A binder for this site on the DUF551 domain-containing protein faces a mixed chemical problem: it has to cover exposed hydrophobic side chains while accommodating the charges and polar backbone beside them. Here the binder is an antibody Fv, with heavy (HC) and light (LC) chains numbered sequentially. All structures and effects on binding come from computation, not experiment.

Target: MINRIKLEHILEYARQQRHIGQHCKIPPGDMVEIMEIAMRKAGNSPVTPDGWISCSERMPEKYDFDIWVFSPSRGVLDGLQWDGSMFTDDEYQFVIHDATHWMRKVYPAAPQQDGE

Starting design: VH: QVQLVESGGGVVRPGRSLRLSCAASGFTFSSKDMNWVRQAPGKGLEWVAYISKDGSEKYYRDSVKGRFTISRDDSKNTLYLQMNSLRTEDTAVYYCARDASFKLVAAGANVIFTVWGLGTTVTVSS VL: DIVMTQSPLSLSVTPGEPASISCRSSQSLVNDFGNNFLDWYLQKPGHSPQLLIYLASDRLSGVPDRFSGSGSGTEYTLKISRVEAEDVGVYYCMQNSQWPPTFGQGTKLEIK

The predicted pose of the binder on its target:
């Protein structure tokens, strides 16, 4: 479980890595928690799932690119859809065979301005 | 049919400017990150610049920072490279390149050039 | 910047015979999941480059299975099991683990 202090340290590490153009070396479990926290901070949509959904429980709707996909061998992936038989990109050039979880992306609503 | 066609190359003297265009067709341009990659005569490939699909992130190779500006106009399905203060070292064929939609969520470049344009030639000579 | 070094820089192969191209990086290209941020491109004579292999070992859809990529960390290899006339051109490795992405100097493949 990532607390606020750990999250702040990871953010500073990621900023430093971005500045020097290197990949972040973050454990998979921490990466998943970071993505969940980021989605909460950005303002959840009331129609989105609250976390990762196991592919063994249910799959996303077909042809929906608004998902995060988790692969144990690759990490968190973007730009993929479930087409009924595989996770793949919009042109079927990239195929992921070991996805275990997915999560619907949540886009933040515009903030309401208090006192204005 | 997916296609990228560059234009705007030419012969110019050092210190001058050129604006390259890349016309995209056959795919949803607004959903793709885009890049410029160049190739000097008889040399290898060299990445130049990147722009994200929403235009919010731009990266440049160090040797062109402050001189080149990448931009996009999604209403025209067109990628641009404004090249100011051109130097002889900028002489190359310039390709626009479409990045893959597939991404590993991590810092760094993470670019995969799935579609390349035909190229446009820029010659900077004194 | 990560320096990518290819060897050999030129290769002549009898049709039907195998070819092997090496690419070495000045820094590791692997992340904590074991992903190797290394792609292979082919530029045929008179043409733009085309992607063959991504993440060191994954073939793009439509690329013949005679092309295979392998390697990890700082050392990577592209193999062609049986070279055909259409495989002629310059092969480039490219790292995309950090900005700026950088290419090797290229390996020219010719038919004997």
């Amino acid at each position: 479980m990532i607390n606020r202090i750990k999250l702040e340290h990871i953010l500073e590490y990621a900023r430093q890595q971005r500045h020097i153009g290197q990949h972040c070396k973050i454990p998979p479990g921490d990466m998943v928690e970071i993505m969940e926290i980021a989605m909460r901070k950005a303002g959840n949509s009331p129609v989105t799932p609250d976390g990762w959904i196991s592919c063994s429980e249910r799959m996303p709707e077909k042809y929906d690119f608004d998902i995060w996909v988790f692969s144990p061998s690759r990490g968190v992936l973007d730009g993929l859809q479930w087409d009924g038989s595989m996770f793949t990109d919009d042109e079927y050039q990239f195929v992921i065979h070991d996805a275990t979880h997915w999560m619907r992306k949540v886009y933040p609503a515009a903030p309401q301005q208090d006192g204005e | 049919q997916v296609q990228l066609v560059e234009s705007g190359g030419g012969v110019v003297r050092p210190g001058r400017s050129l604006r390259l265009s890349c016309a995209a067709s056959g795919f949803t341009f607004s959903s793709k990150d885009m890049n410029w990659v160049r190739q000097a005569p008889g040399k290898g490939l060299e990445w130049v610049a990147y722009i994200s699909k929403d235009g919010s992130e731009k990266y440049y190779r160090d040797s062109v920072k402050g001189r080149f500006t990448i931009s996009r106009d999604d209403s025209k399905n067109t990628l641009y490279l404004q090249m100011n203060s051109l130097r002889t070292e900028d002489t190359a064929v310039y390709y626009c390149a479409r990045d893959a939609s597939f991404k590993l969520v991590a810092a760094g470049a993470n670019v995969i050039f799935t579609v390349w344009g035909l190229g446009t030639t820029v010659t900077v000579s004194s | 910047d990560i320096v990518m070094t290819q060897s050999p820089l030129s290769l002549s192969v009898t049709p039907g015979e195998p070819a092997s191209i090496s690419c070495r990086s000045s820094q590791s290209l692997v992340n904590d999941f074991g992903n190797n941020f290394l792609d292979w491109y082919l530029q045929k004579p008179g043409h733009s480059p085309q992607l063959l292999i991504y993440l060191a070992s994954d073939r793009l859809s439509g690329v013949p299975d005679r092309f295979s990529g392998s390697g990890s960390g700082t050392e990577y290899t592209l193999k062609i099991s049986r070279v055909e006339a259409e495989d002629v051109g310059v092969y480039y490795c490219m790292q995309n683990s950090q900005w700026p992405p950088t290419f090797g100097q290229g390996t020219k493949l010719e038919i004997k």

Initially, HC CDR3 pairs with the target backbone at Val76 and Asp78 and covers Leu77 and Phe94, while LC residues surround target Arg74. Binder residues carry a chain label, and unlabelled residues belong to the target. Each variant is compared with its parent, the best design so far.

LC F33A scores level with the parent. The CDR1 ring lies against Phe70, Arg74 and Gly75, whereas alanine only grazes Ser73 and Arg74. That aromatic packing appears dispensable.

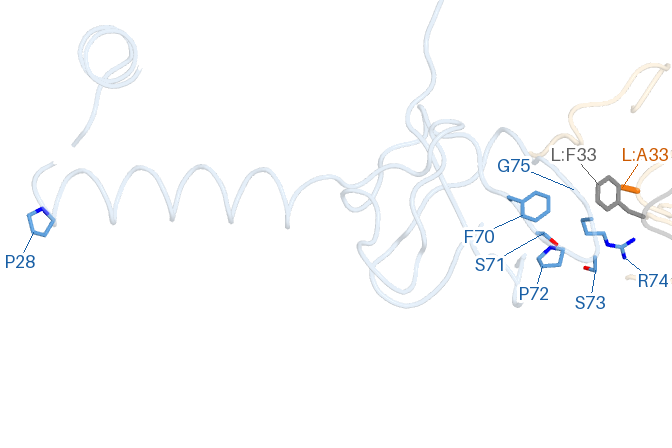
LC F33A beside Phe70, Arg74 and Gly75, with the old side chain gray, the new one orange and target residues blue. Here and below, any dashes link polar atoms that lie close in one sampled model; the text follows the consensus of the predictions, so the two can differ.

LC N35R ranks lower. The CDR1 asparagine rests against Arg74 and hydrogen-bonds to both its backbone and side chain. The variant cannot be placed reliably, but a longer, positive residue would plausibly disrupt those bonds and repel Arg74.

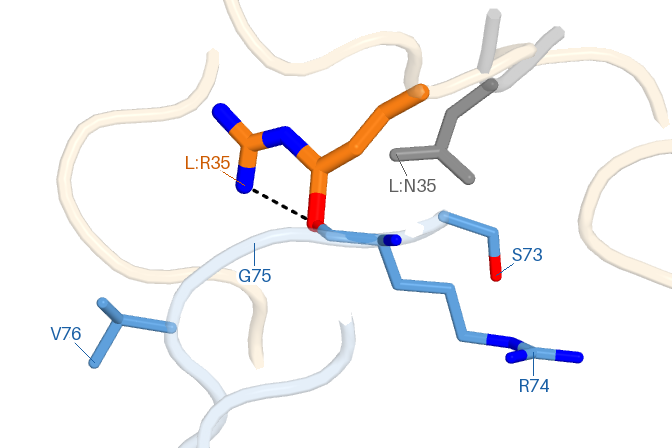
LC N35R near Ser73, Arg74 and Gly75.

LC L55D gives a predicted loss. The CDR2 leucine packs against Arg74, and no dependable model emerges with aspartate. Despite its complementary charge, aspartate may be a poor replacement for nonpolar contact, especially as LC Asp58 already forms a salt bridge with that arginine.

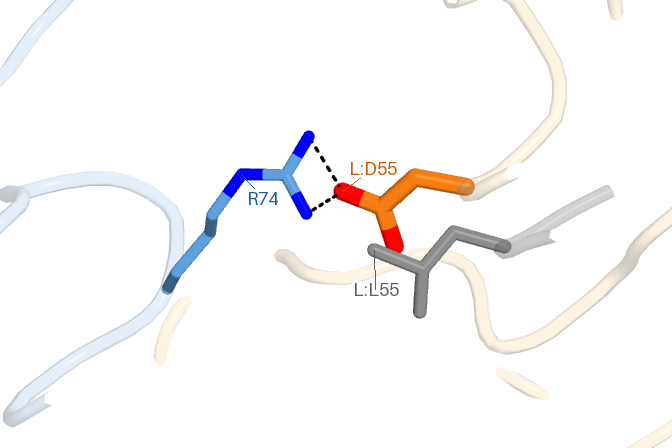
LC L55D beside Arg74.

LC S97Y leaves the ranking essentially unchanged. Neither serine nor tyrosine keeps a consistent target contact from this CDR3 position, so the added ring apparently finds nothing useful to cover.

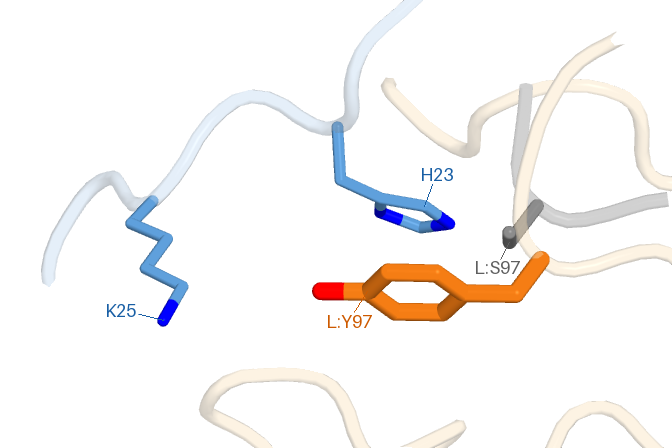
LC S97Y with His23 and Lys25.

HC K32F with LC F33H scores about the same as the parent. HC CDR1 loses its salt bridge to Asp90, and the phenylalanine finds no lasting partner. LC His33 retains contact with Arg74 and Gly75 but not Phe70. Unless the substitutions offset each other, neither lost interaction matters much.

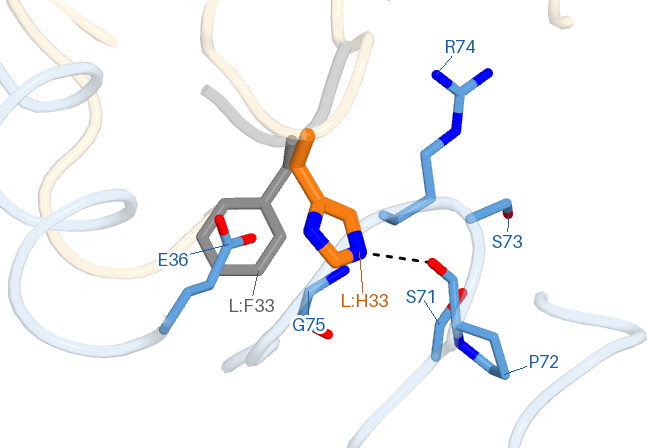
LC F33H near Arg74 and Gly75, with the parent overlaid on the new pose.

Combining HC L104E and LC Y54W brings a predicted loss. In the parent, the CDR3 leucine touches Leu77 and the framework tyrosine touches Phe94; the variant's arrangement is uncertain. Charge against a hydrophobic residue or crowding by tryptophan could each be responsible.

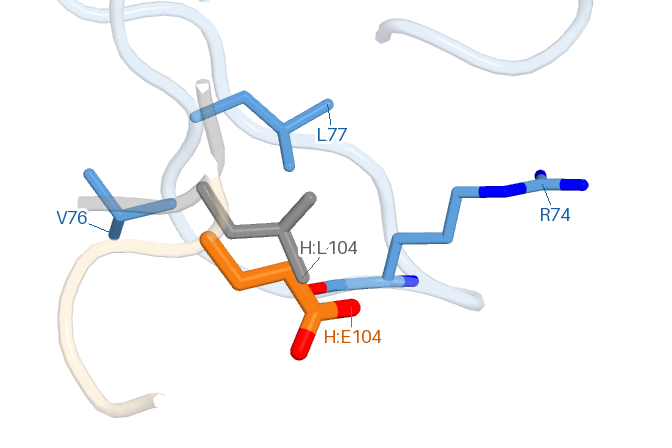
HC L104E near Val76 and Leu77.

LC Y54H scores above the parent and is carried forward. Histidine packs against Phe94 as tyrosine does, while LC Leu60 loses contact with Gln93. The smaller ring may fit more comfortably, but the contacts do not explain the gain.

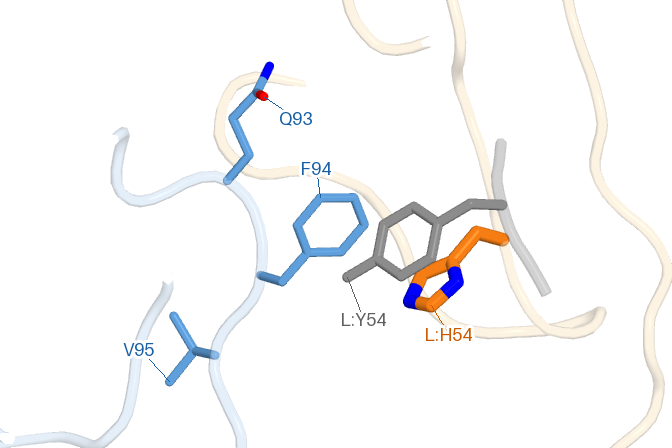
LC Y54H beside Gln93, Phe94 and Val95.

LC Q98T makes no appreciable difference. The CDR3 glutamine only brushes Gln22, and threonine has no stable partner. The binder shifts and LC Phe33 loses a contact with Pro28, suggesting that these interactions contribute little.

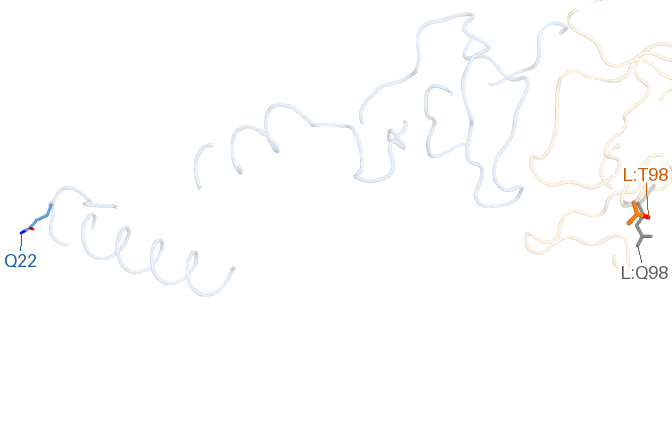
LC Q98T near Gln22.

LC D32E with LC W99N ranks alongside the parent. Glutamate gives up the aspartate's contact with Pro28. Asparagine replaces tryptophan's packing against Gly21 with hydrogen bonds from its own backbone to the Gly21 backbone and Gln22. New hydrogen bonds need not help, since polar groups must give up water to form them.

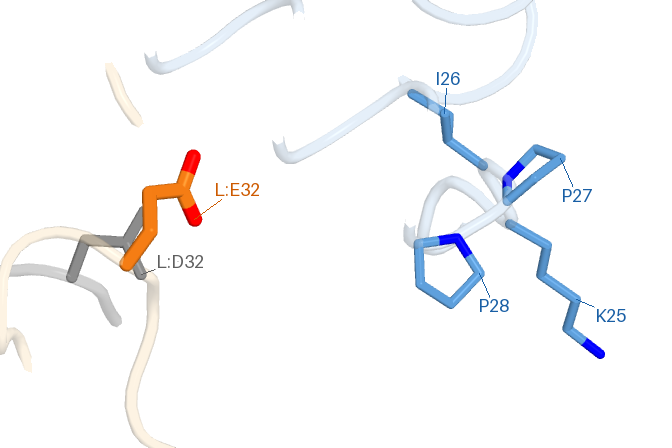
LC D32E near Pro27 and Pro28.

LC N35E scores below the parent. No trustworthy structure shows what becomes of the asparagine's hydrogen bonds to Arg74. Since both charges fare worse here, the position probably depends on the reach and geometry of a short, neutral amide.

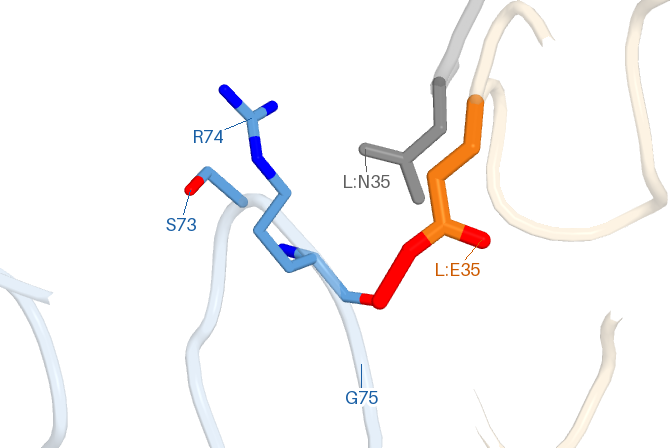
LC N35E beside Ser73, Arg74 and Gly75.

HC R98Y produces a predicted loss. At the base of CDR3, arginine forms a salt bridge with Glu91. Tyrosine still touches and hydrogen-bonds to that glutamate, but a neutral hydroxyl apparently cannot replace the charge pairing.

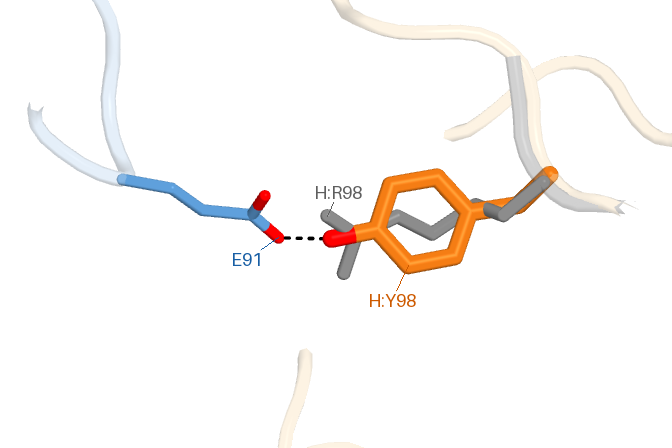
HC R98Y beside Glu91, with the parent overlaid on the new pose.

HC L104V with HC G108E ranks higher, and both enter the parent. Valine keeps the Leu77 contact, and its branched shape may suit this extended stretch of CDR3. Glycine's backbone hydrogen bond to His23 gives way to glancing glutamate contacts with Arg18, Gln22 and His23. Elsewhere, LC Leu60 regains Gln93 and LC Asn35 loses its bond to the Arg74 side chain. Neither substitution can be credited alone.

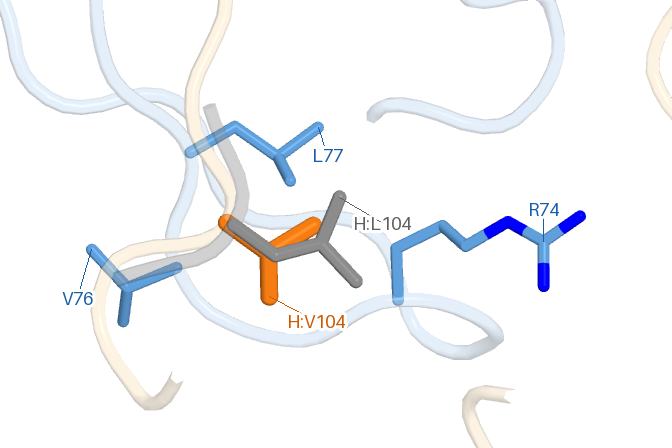
HC L104V near Val76 and Leu77.

The reversion LC H54Y scores on a par with this parent, so histidine stays. Both rings lie against Phe94, and histidine's earlier advantage may depend on the surrounding sequence.

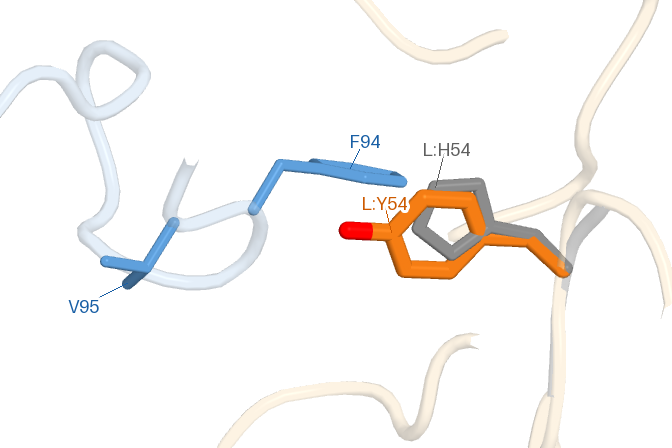
LC H54Y beside Phe94 and Val95, with the parent overlaid on the new pose.

HC F113I yields a large predicted gain and becomes the parent. Neither residue makes a persistent target contact, but the binder repositions and neighbouring HC Thr114 now reaches Gln93. The effect is presumably indirect: isoleucine may let the base of CDR3 settle differently, although the added contact hardly explains so large a change.

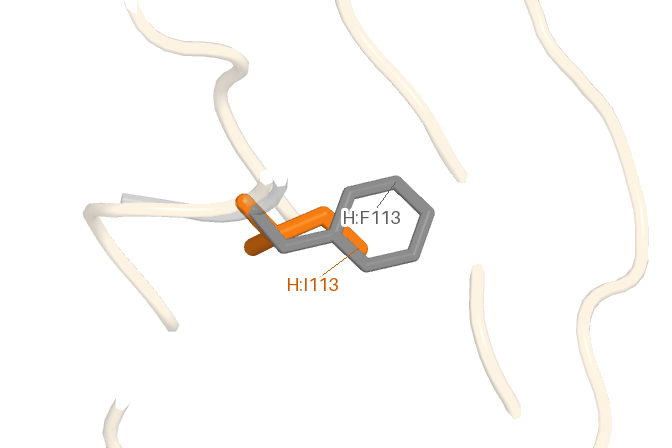
HC F113I, with the parent overlaid on the new pose and no target residue close enough to draw.

HC V105P with LC H54Y ranks below the parent. Valine contacts Trp68, Val76 and Leu77 and pairs with the Val76 backbone. Proline, which has no amide hydrogen, loses that bond and touches Leu77 and Asp78. The binder moves and HC Thr114 leaves Gln93, while LC Tyr54 keeps Phe94. Proline is the likelier cause, since the reversion alone is neutral in the previous parent.

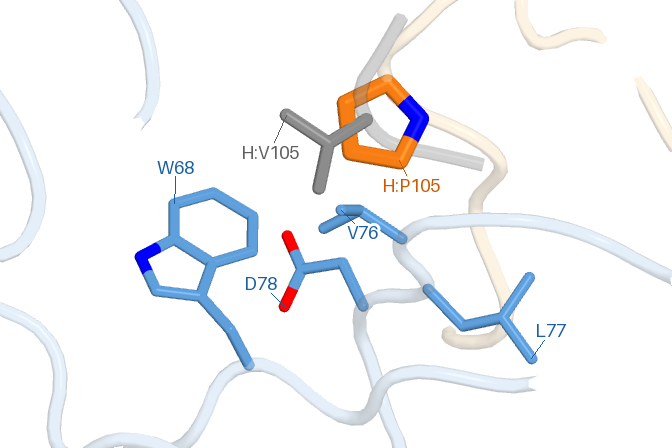
HC V105P near Trp68, Val76, Leu77 and Asp78, with the parent overlaid on the new pose.

HC S101N with HC V105W scores far below the parent. Asparagine hydrogen-bonds to Asp90, which serine only skims. Tryptophan preserves the backbone bond and the contacts with Trp68 and Val76, but loses Leu77 as the complex rearranges. Its bulk may displace the loop, though the asparagine could also contribute.

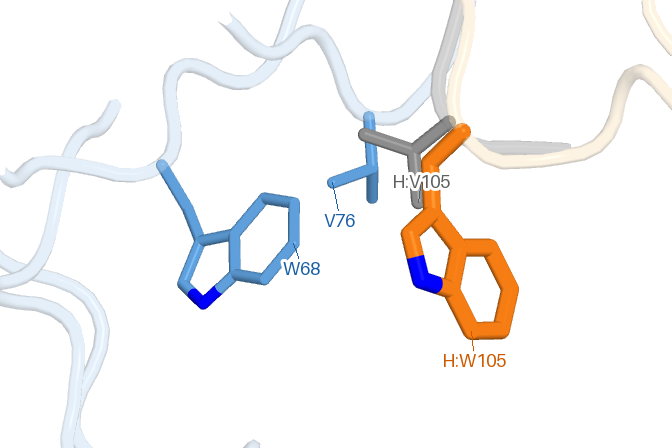
HC V105W beside Trp68 and Val76, with the parent overlaid on the new pose.

HC F102W causes a large predicted loss. Phenylalanine sits among Leu77, Leu80, Phe94 and Ile96, whereas tryptophan lies against Asp89, Gln93 and Phe94. In the shifted complex, HC Ala100, HC Ile112 and HC Thr114 all lose Phe94. A new hydrogen bond from HC Ser101 to Asp90 and contact between LC Asp58 and Phe94 do not compensate. The larger ring probably cannot fit the hydrophobic cluster.

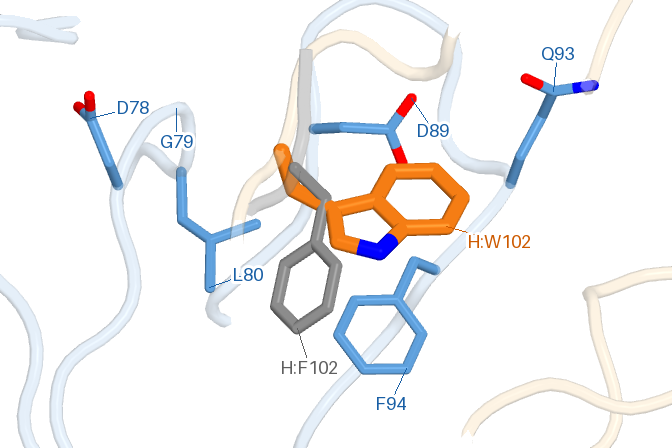
HC F102W near Leu80, Asp89, Gln93 and Phe94, with the parent overlaid on the new pose.

The best design carries HC L104V, HC G108E, HC F113I and LC Y54H. It ranks far above the start, and its interface is predicted with confidence.

Its sequence: VH: QVQLVESGGGVVRPGRSLRLSCAASGFTFSSKDMNWVRQAPGKGLEWVAYISKDGSEKYYRDSVKGRFTISRDDSKNTLYLQMNSLRTEDTAVYYCARDASFKVVAAEANVIITVWGLGTTVTVSS VL: DIVMTQSPLSLSVTPGEPASISCRSSQSLVNDFGNNFLDWYLQKPGHSPQLLIHLASDRLSGVPDRFSGSGSGTEYTLKISRVEAEDVGVYYCMQNSQWPPTFGQGTKLEIK

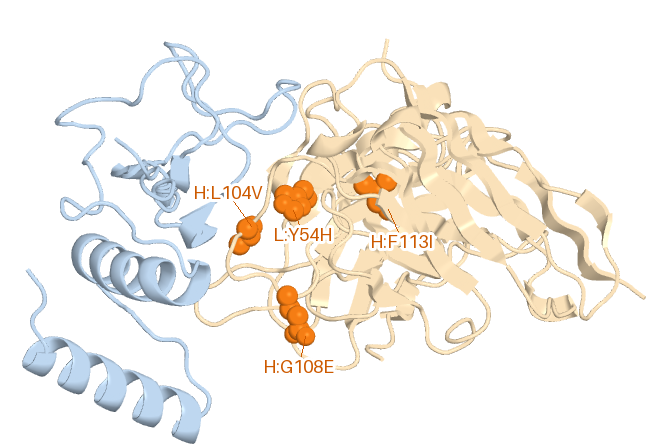
The final complex, with the target pale blue, the binder pale orange and side chains that differ from the start as orange spheres.

The predictions favor an HC CDR3 that combines backbone pairing with closely fitted hydrophobic side chains. HC Lys103 and HC Val105 bond to the backbone of Asp78 and Val76, HC Val104 covers Leu77, and HC Phe102 occupies the cluster around Phe94. Isoleucine is preferred to phenylalanine at HC position 113, apparently as indirect support.

Around this core, they favor positive HC Arg98 opposite Glu91, histidine or tyrosine at LC position 54 against Phe94, and the short amide of LC Asn35 with nonpolar LC Leu55 at Arg74. LC positions 32, 33 and 97 to 99 tolerate the substitutions tried. The predictions argue against charging LC position 35 or making LC position 55 acidic, against enlarging HC Phe102, and, less certainly, against proline or a bulky ring in place of HC Val105.